# Reading a minibinder's interface with a Paenibacillus coat protein

The target is a coat protein from Paenibacillus, or possibly one domain of it.

Target sequence: MMRKSSKVVKSSRKVRSSNSSGGTGTKGSVRSSYSRAVFSTGILRRNPGTNFALVDLVNLGYANALRMTVQVFDWSSGLPVALTLTPCNTTKCFVSLAPGTSNFIYADVSSVQYKYEVRISRSTANRNVILNVFGLSQEPLTPQTGNNVLQHALVRIR

Starting design, a helical minibinder of 69 residues: LSPGERRFLLAHSYAEKVEDYGDRRALAAAIRIIEELLKDPEFTKDPNNRSRAEELMRVLKIMEAELNQ

This is the structural model for those sequences.
Amino acid sequence: MMRKSSKVVKSSRKVRSSNSSGGTGTKGSVRSSYSRAVFSTGILRRNPGTNFALVDLVNLGYANALRMTVQVFDWSSGLPVALTLTPCNTTKCFVSLAPGTSNFIYADVSSVQYKYEVRISRSTANRNVILNVFGLSQEPLTPQTGNNVLQHALVRIR
Amino acid sequence: LSPGERRFLLAHSYAEKVEDYGDRRALAAAIRIIEELLKDPEFTKDPNNRSRAEELMRVLKIMEAELNQ
């Protein structure tokens, strides 16, 4: 994650040295650590077999929850139409996943005529994340060609 | 947007601030907003609104417990 902006860490803190915190309190570190970013699958042409757009997560951390906002947009009209996600029952789903566990979030995309996008907003300070996006059929929930985006292929758009 | 939707989205934004900064004032504000929404008959007459507010409250309480450790 260090492209350049990172504030290379930017700044003056003893290279971030590492000590539990810069400075002795944690307060200054909190400000310097925030870096919420938005990642996108780009536009995915819907494979007719794709019924669910699913974000599949693992929290690799030992102590902290993994949190993010997930959205799915139907772009078939040329304008973004937000879709409802499970389990949040809303179009902008803020999720929390306990350390060392896996879970998933999904939208029903079976009514998307042509194309859709999955977006994920999260802090990039937490690197203990596996995150993949799959387009799945109905049972037996098989990944559909052209609708799967692995973590390294997600594009930061903000 | 309806007034309830705007308040829900504000609570969402505060939850992101809690995650990003540990901001206890944002946490208290988000919890208060969701408590008020869950008491508002105009909002809760739609079961989907009750469900989504209950889910965000669940996450806020997890974050609250973490900040109090």
């Amino acid at each position: 994650m260090m492209r350049k902006s990172s504030k290379v860490v930017k700044s003056s803190r003893k290279v971030r040295s590492s000590n539990s915190s810069g400075g002795t309190g944690t307060k200054g570190s909190v400000r310097s650590s925030y870096s919420r970013a938005v990642f996108s699958t780009g536009i995915l042409r819907r494979n007719p077999g794709t019924n669910f757009a699913l974000v599949d997560l693992v929290n690799l951390g030992y102590a902290n929850a993994l949190r993010m906002t997930v959205q799915v947009f139907d772009w078939s009209s040329g304008l973004p139409v937000a879709l409802t996600l499970t389990p949040c029952n809303t179009t902008k789903c803020f999720v929390s996943l306990a350390p060392g566990t896996s879970n998933f979030i999904y939208a029903d995309v079976s009514s998307v005529q042509y194309k859709y996008e999955v977006r994920i907003s999260r802090s990039t300070a937490n690197r203990n994340v596996i995150l993949n996006v799959f387009g799945l059929s109905q049972e037996p929930l098989t990944p559909q060609t052209g609708n799967n985006v692995l973590q390294h292929a997600l594009v930061r758009i903000r | 947007l309806s007034p309830g939707e705007r308040r829900f989205l504000l609570a969402h934004s505060y939850a992101e601030k809690v995650e990003d900064y540990g901001d206890r004032r944002a946490l208290a504000a988000a919890i208060r907003i969701i408590e008020e929404l869950l008491k508002d008959p105009e909002f809760t007459k739609d079961p989907n609104n009750r469900s989504r507010a209950e889910e965000l409250m669940r996450v806020l309480k997890i974050m609250e417990a973490e900040l109090n450790q």

The site spans strands and loops, where the target's aromatic F94 is accompanied by positively charged R36, R67 and K92 and polar T69, N89 and T90. The binder meets it with helix 1 (including H12, E16, E19 and D20) and helix 4 (including N48, R52, L56, V59, M63 and E66).

All structures and outcomes here are computed predictions, not laboratory measurements. Every mutation is in the binder, and each mutant is compared with the template, the best design so far.

## 1. F8D+L56F

Q: True or false: F8D+L56F is predicted to bind less tightly than the template.

A: True, predicted binding weakens. On helix 1, D8 sits against target T90, which F8 only grazes, but F56 largely loses leucine's contact with target F94. The binder shifts, and its H12 leaves target T69. Either mutation could be responsible.

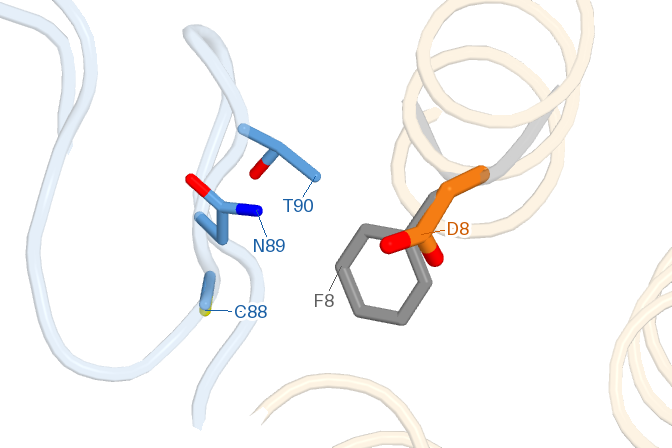
F8D near target C88, N89 and T90, with the old side chain gray, the new one orange and target residues blue. Each close-up shows one of several predicted models, with close polar atoms joined by dashes; the discussion ignores those that don't recur across predictions.

## 2. H12R+Y21N

Q: Real talk, is H12R+Y21N bad news for predicted binding?

A: Yes, it suffers badly. The template's H12 hydrogen-bonds to target T69 and rests against target K92 and F94, while its Y21 brushes target Y34. The mutant cannot be placed reliably, though arginine may be unwelcome beside a lysine.

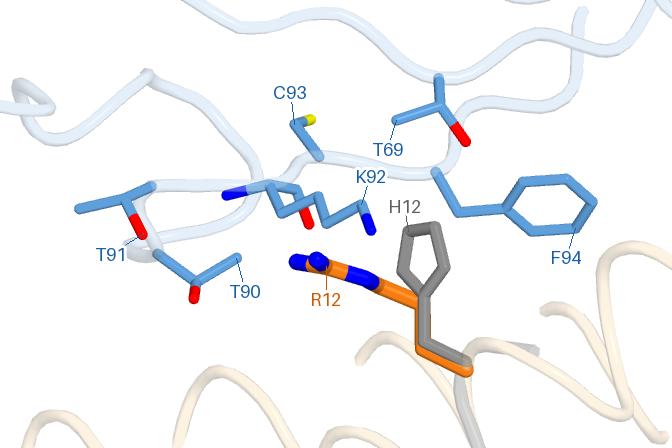
H12R overlaid on the template's pose, near target T69, K92 and F94.

## 3. H12L

Q: Could you tell me whether H12L improves predicted affinity?

A: No, it drops sharply, and no dependable pose emerges. Leucine cannot make histidine's hydrogen bond to target T69, which suggests that position 12 needs more than greasy bulk.

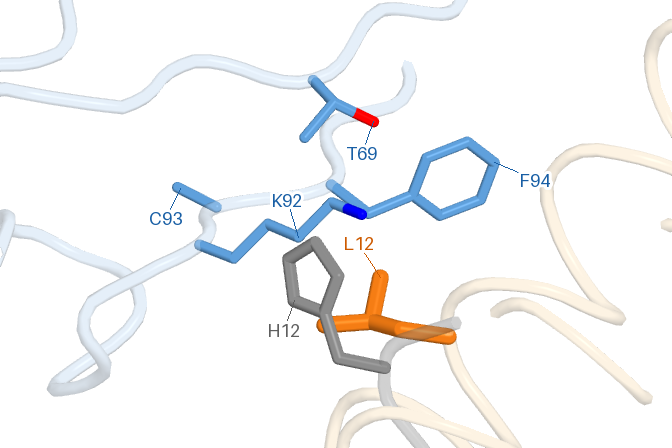
H12L beside target T69, K92 and F94.

## 4. H12Q+A65R

Q: True or false: H12Q+A65R loosens modelled binding.

A: True, by a wide margin. Q12 trades the hydrogen bond to target T69 for the backbone of target K92 and F94. The binder shifts, separating its N48 from target N89 and its L56 from target F94. Binder position 65 has no steady contact either way, making glutamine the likelier, though unproven, cause.

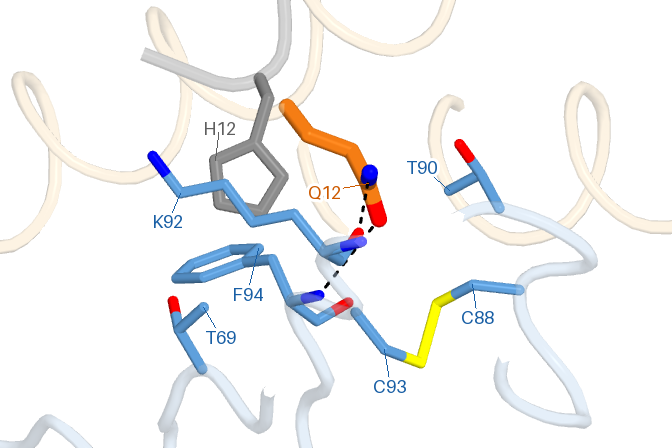
H12Q among target T69, T90, K92 and F94.

## 5. Y21F+E66W

Q: Is Y21F+E66W bad news for computed binding?

A: Yes, very bad, and the pose becomes uncertain. Y21F removes a hydroxyl near target Y34, while E66W removes the charge that pairs with target R67. That salt bridge looks like the greater loss.

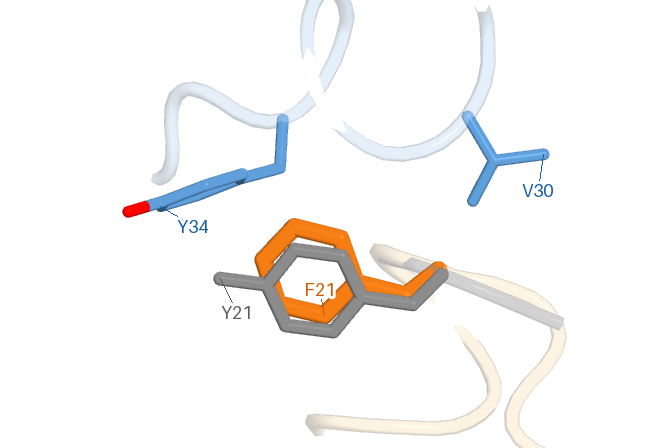
Y21F overlaid on the template's pose, near target V30 and Y34.

## 6. E66R

Q: Does E66R improve the expected affinity?

A: No, it falls steeply, with no convincing placement. A positive side chain replaces an acidic partner of target R67, plausibly turning attraction into repulsion.

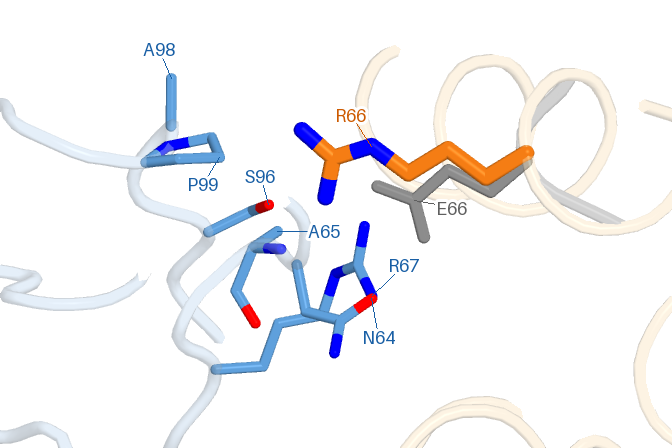
E66R overlaid on the template's pose, near target A65, R67 and S96.

## 7. H12Q+M63F

Q: True or false: H12Q+M63F is predicted to bind less tightly.

A: True, far less tightly. In the template, H12 bonds to target T69 and M63 lies against target R67 and F94. The mutant's contacts are unresolved, but both mutants carrying Q12 fare poorly, casting suspicion on glutamine.

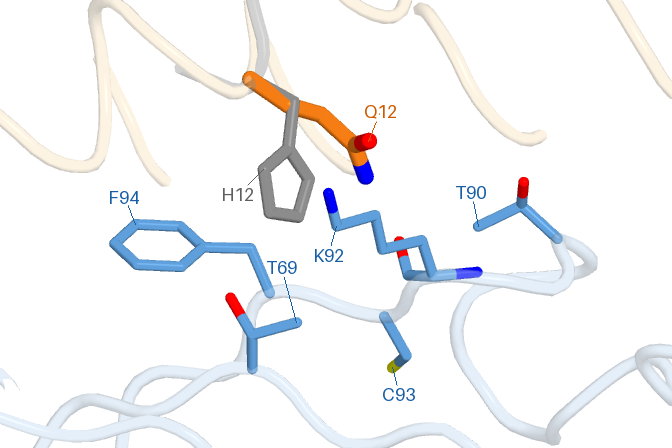
H12Q overlaid on the template's pose, near target T69, K92 and F94.

## 8. E19D+I62W

Q: Frankly, does E19D+I62W hurt predicted binding?

A: Yes, it suffers. D19 exchanges a salt bridge with target R67 for bridges with target R36 and K92, while W62 on helix 4 leans on target R67. As the pose shifts, binder H12 loses target T69 and binder E16 stops packing against target R36. Those losses may outweigh the gains.

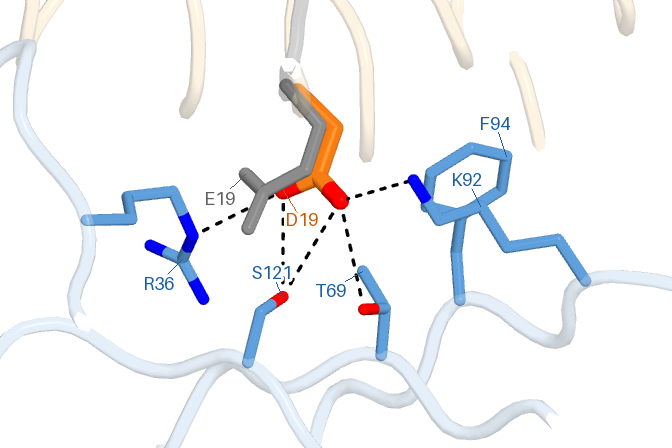
E19D among target R36, K92 and F94, with the old binder overlaid on the new pose.

## 9. R52T

Q: Could you say whether R52T raises modelled affinity?

A: No, it plunges, leaving no trustworthy pose. Binder R52 touches and hydrogen-bonds to target T90. Threonine is probably too short to reach that loop, and it also suits helices less well.

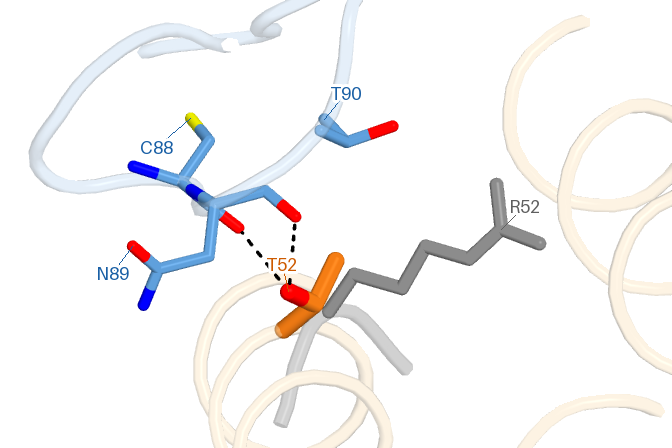
R52T near target C88, N89 and T90.

## 10. E16D+R52H

Q: True or false: E16D+R52H weakens computed binding.

A: True, greatly, so the starting design remains the template. Its E16 forms a salt bridge with target R36 and a hydrogen bond with target T69, while its R52 reaches target T90. Both replacements are shorter and may fall short of these partners, though no reliable pose confirms this.

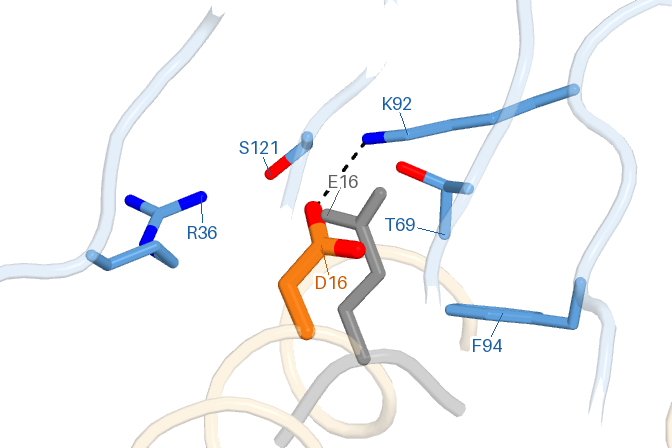
E16D among target R36, T69, K92 and F94.

## 11. E19D+M63F

Q: Real talk, is E19D+M63F bad news for predicted binding?

A: No, good news: it rises, and this mutant becomes the template. The binder adopts a different pose. Where E19 engages only target R67, D19 forms salt bridges with target R67 and K92, hydrogen-bonds to target S121 and touches target T69 and F94. F63 keeps methionine's partners, target R67 and F94. Since E19D loses alongside I62W, its value seems to depend on its company.

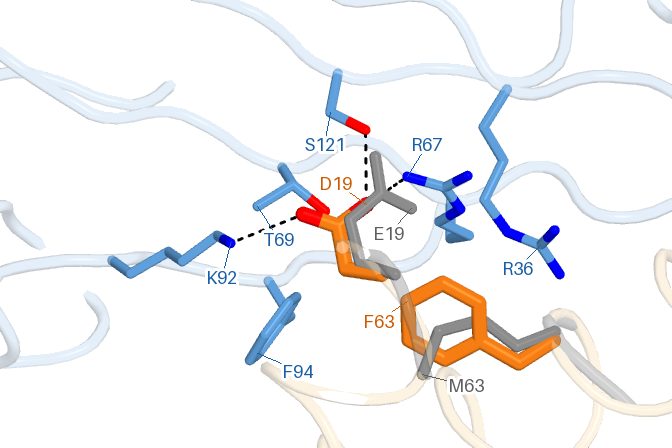
E19D+M63F among target R67, K92, F94 and S121, with the old binder overlaid on the new pose.

## 12. D19Y+V59E

Q: Does D19Y+V59E improve predicted affinity?

A: No, it drops heavily, and the binder finds no clear seat. Tyrosine cannot keep D19's salt bridges, and V59E puts a charge where valine nestles against target F94, V95 and S96. Either could be costly.

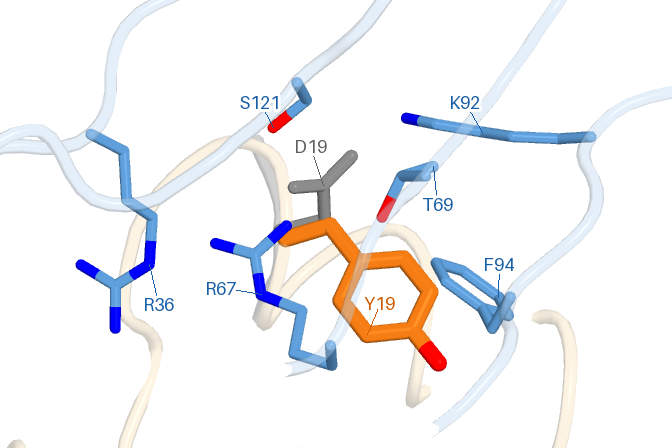
D19Y overlaid on the template's pose, near target R36, R67 and K92.

## 13. F63L+L67A

Q: True or false: F63L+L67A is expected to bind less tightly.

A: True, much less, with the pose in doubt. Binder F63 lies against target R67 and F94, while binder L67 has no steady partner. Branched leucine may fit position 63 worse than phenylalanine or methionine, but L67A could also contribute.

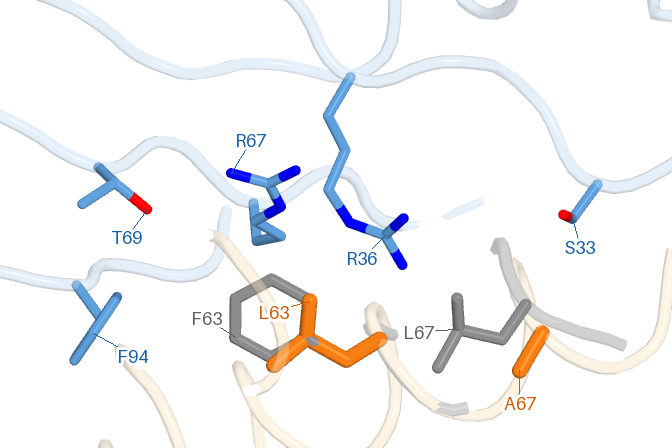
F63L+L67A overlaid on the template's pose, near target S33, R67 and F94.

## 14. D19Q

Q: Is D19Q bad news for modelled binding?

A: Yes, it suffers severely, and no credible pose remains. Glutamine is longer and neutral, so it cannot form aspartate's salt bridges with target R67 and K92. Polarity alone appears insufficient here.

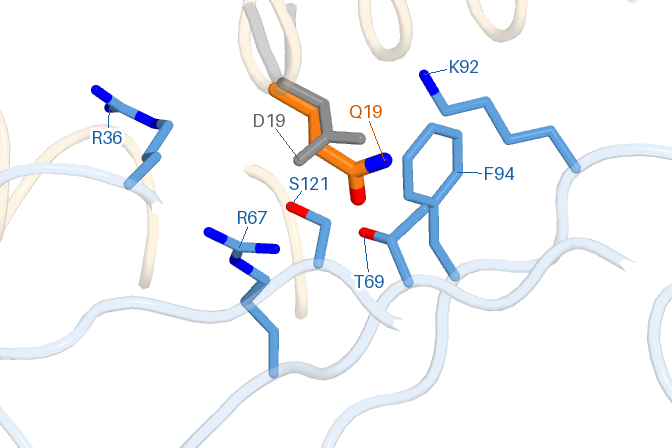
D19Q overlaid on the template's pose, near target R67, K92 and S121.

## 15. N48Q

Q: Could you tell me whether N48Q improves computed affinity?

A: Yes, it improves, and N48Q joins the template. By now neither side chain at position 48 holds a steady target contact. The pose shifts: binder H12 gains packing against target C88 and loses it against target K92, where binder D19 now nestles. These contacts do not clearly explain the gain.

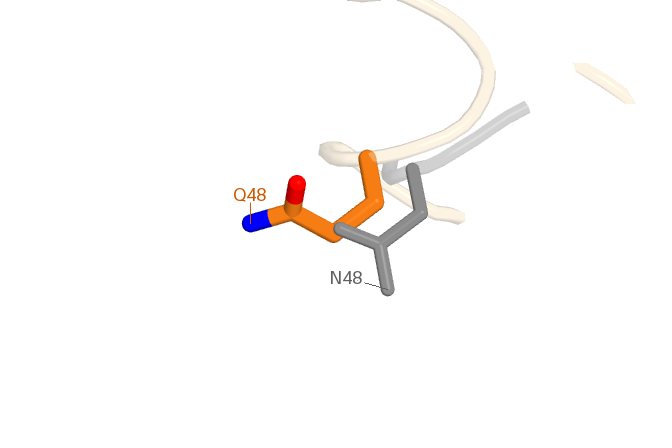
N48Q, with no target residue close enough to be drawn.

## 16. D20E

Q: True or false: D20E lowers predicted affinity.

A: True, and by a lot, although E20 keeps the salt bridges with target R36 and K92. Binder D19 gains packing against target R36 but loses it against target K92, along with its hydrogen bond to target S121. Binder H12 leaves target C88. The extra carbon may push its neighbours out of register.

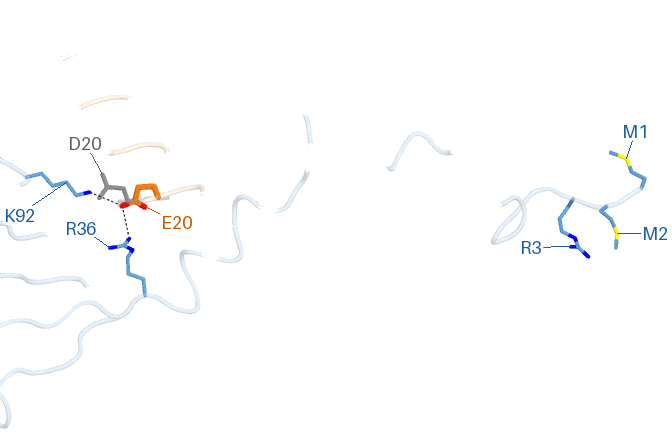
D20E near target R3, R36 and K92.

## 17. H12N+F63M

Q: Real talk, is H12N+F63M bad news for predicted binding?

A: No, it rises, and both mutations are kept. N12 retains histidine's packing against target T90 and F94 and its hydrogen bond to the target K92 backbone. M63 still meets target R67 and F94. In the shifted pose, binder R52 gains contacts with target P87, C88 and N89, although binder D19 gives up some of its own. Compact asparagine may let the binder settle against this loop, but neither mutation is tested alone.

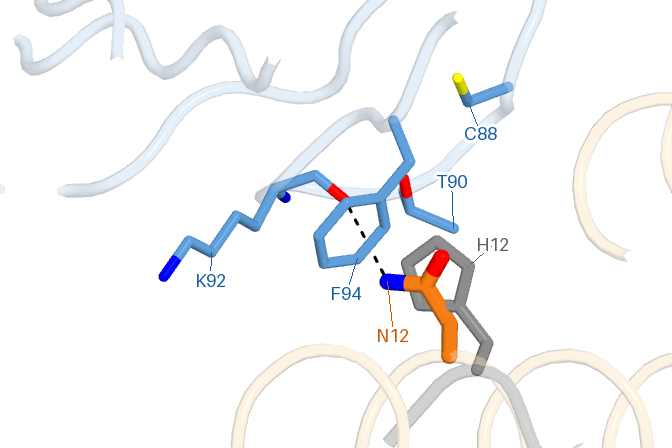
H12N beside target C88, T90, K92 and F94.

## What this target wants

The best design is mutant 17, which carries H12N+E19D+N48Q relative to the start, with methionine restored at position 63. It is predicted to bind far better than the starting design, through a confidently modelled interface.

Final sequence: LSPGERRFLLANSYAEKVDDYGDRRALAAAIRIIEELLKDPEFTKDPQNRSRAEELMRVLKIMEAELNQ

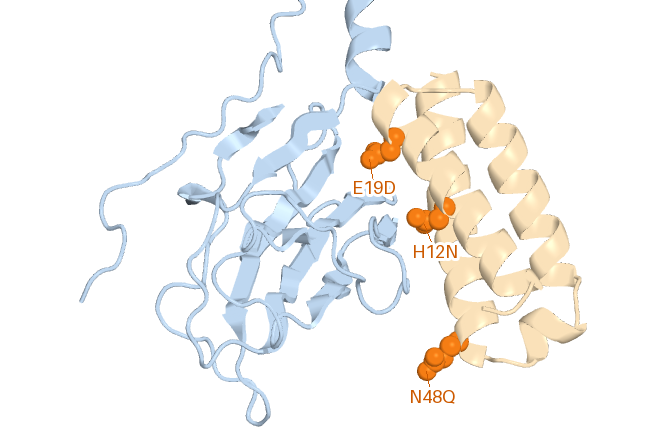
The whole final complex, with the target pale blue, the binder pale orange and the side chains of H12N+E19D+N48Q as orange spheres.

The predictions favor a nonpolar patch around target F94, supplied by binder A15, L56, V59 and M63, with phenylalanine also workable at 63. Around it they favor acids facing the target's positive charges: binder D19 pairs with target R36, R67 and K92, binder D20 with target K92, and binder E66 with target R67. Length matters too, most clearly at position 20.

Along the target's loop, they favor a compact hydrogen-bonding residue at binder position 12, asparagine or histidine, and a long arginine at 52. Glutamine at 48 helps for reasons that remain unclear.

The single mutants argue against leucine at 12, neutral glutamine at 19, a longer acid at 20, short threonine at 52 and a positive charge at 66. Less conclusively, the paired mutants also warn against arginine or glutamine at 12 and against disturbing the nonpolar patch with L56F, V59E or F63L.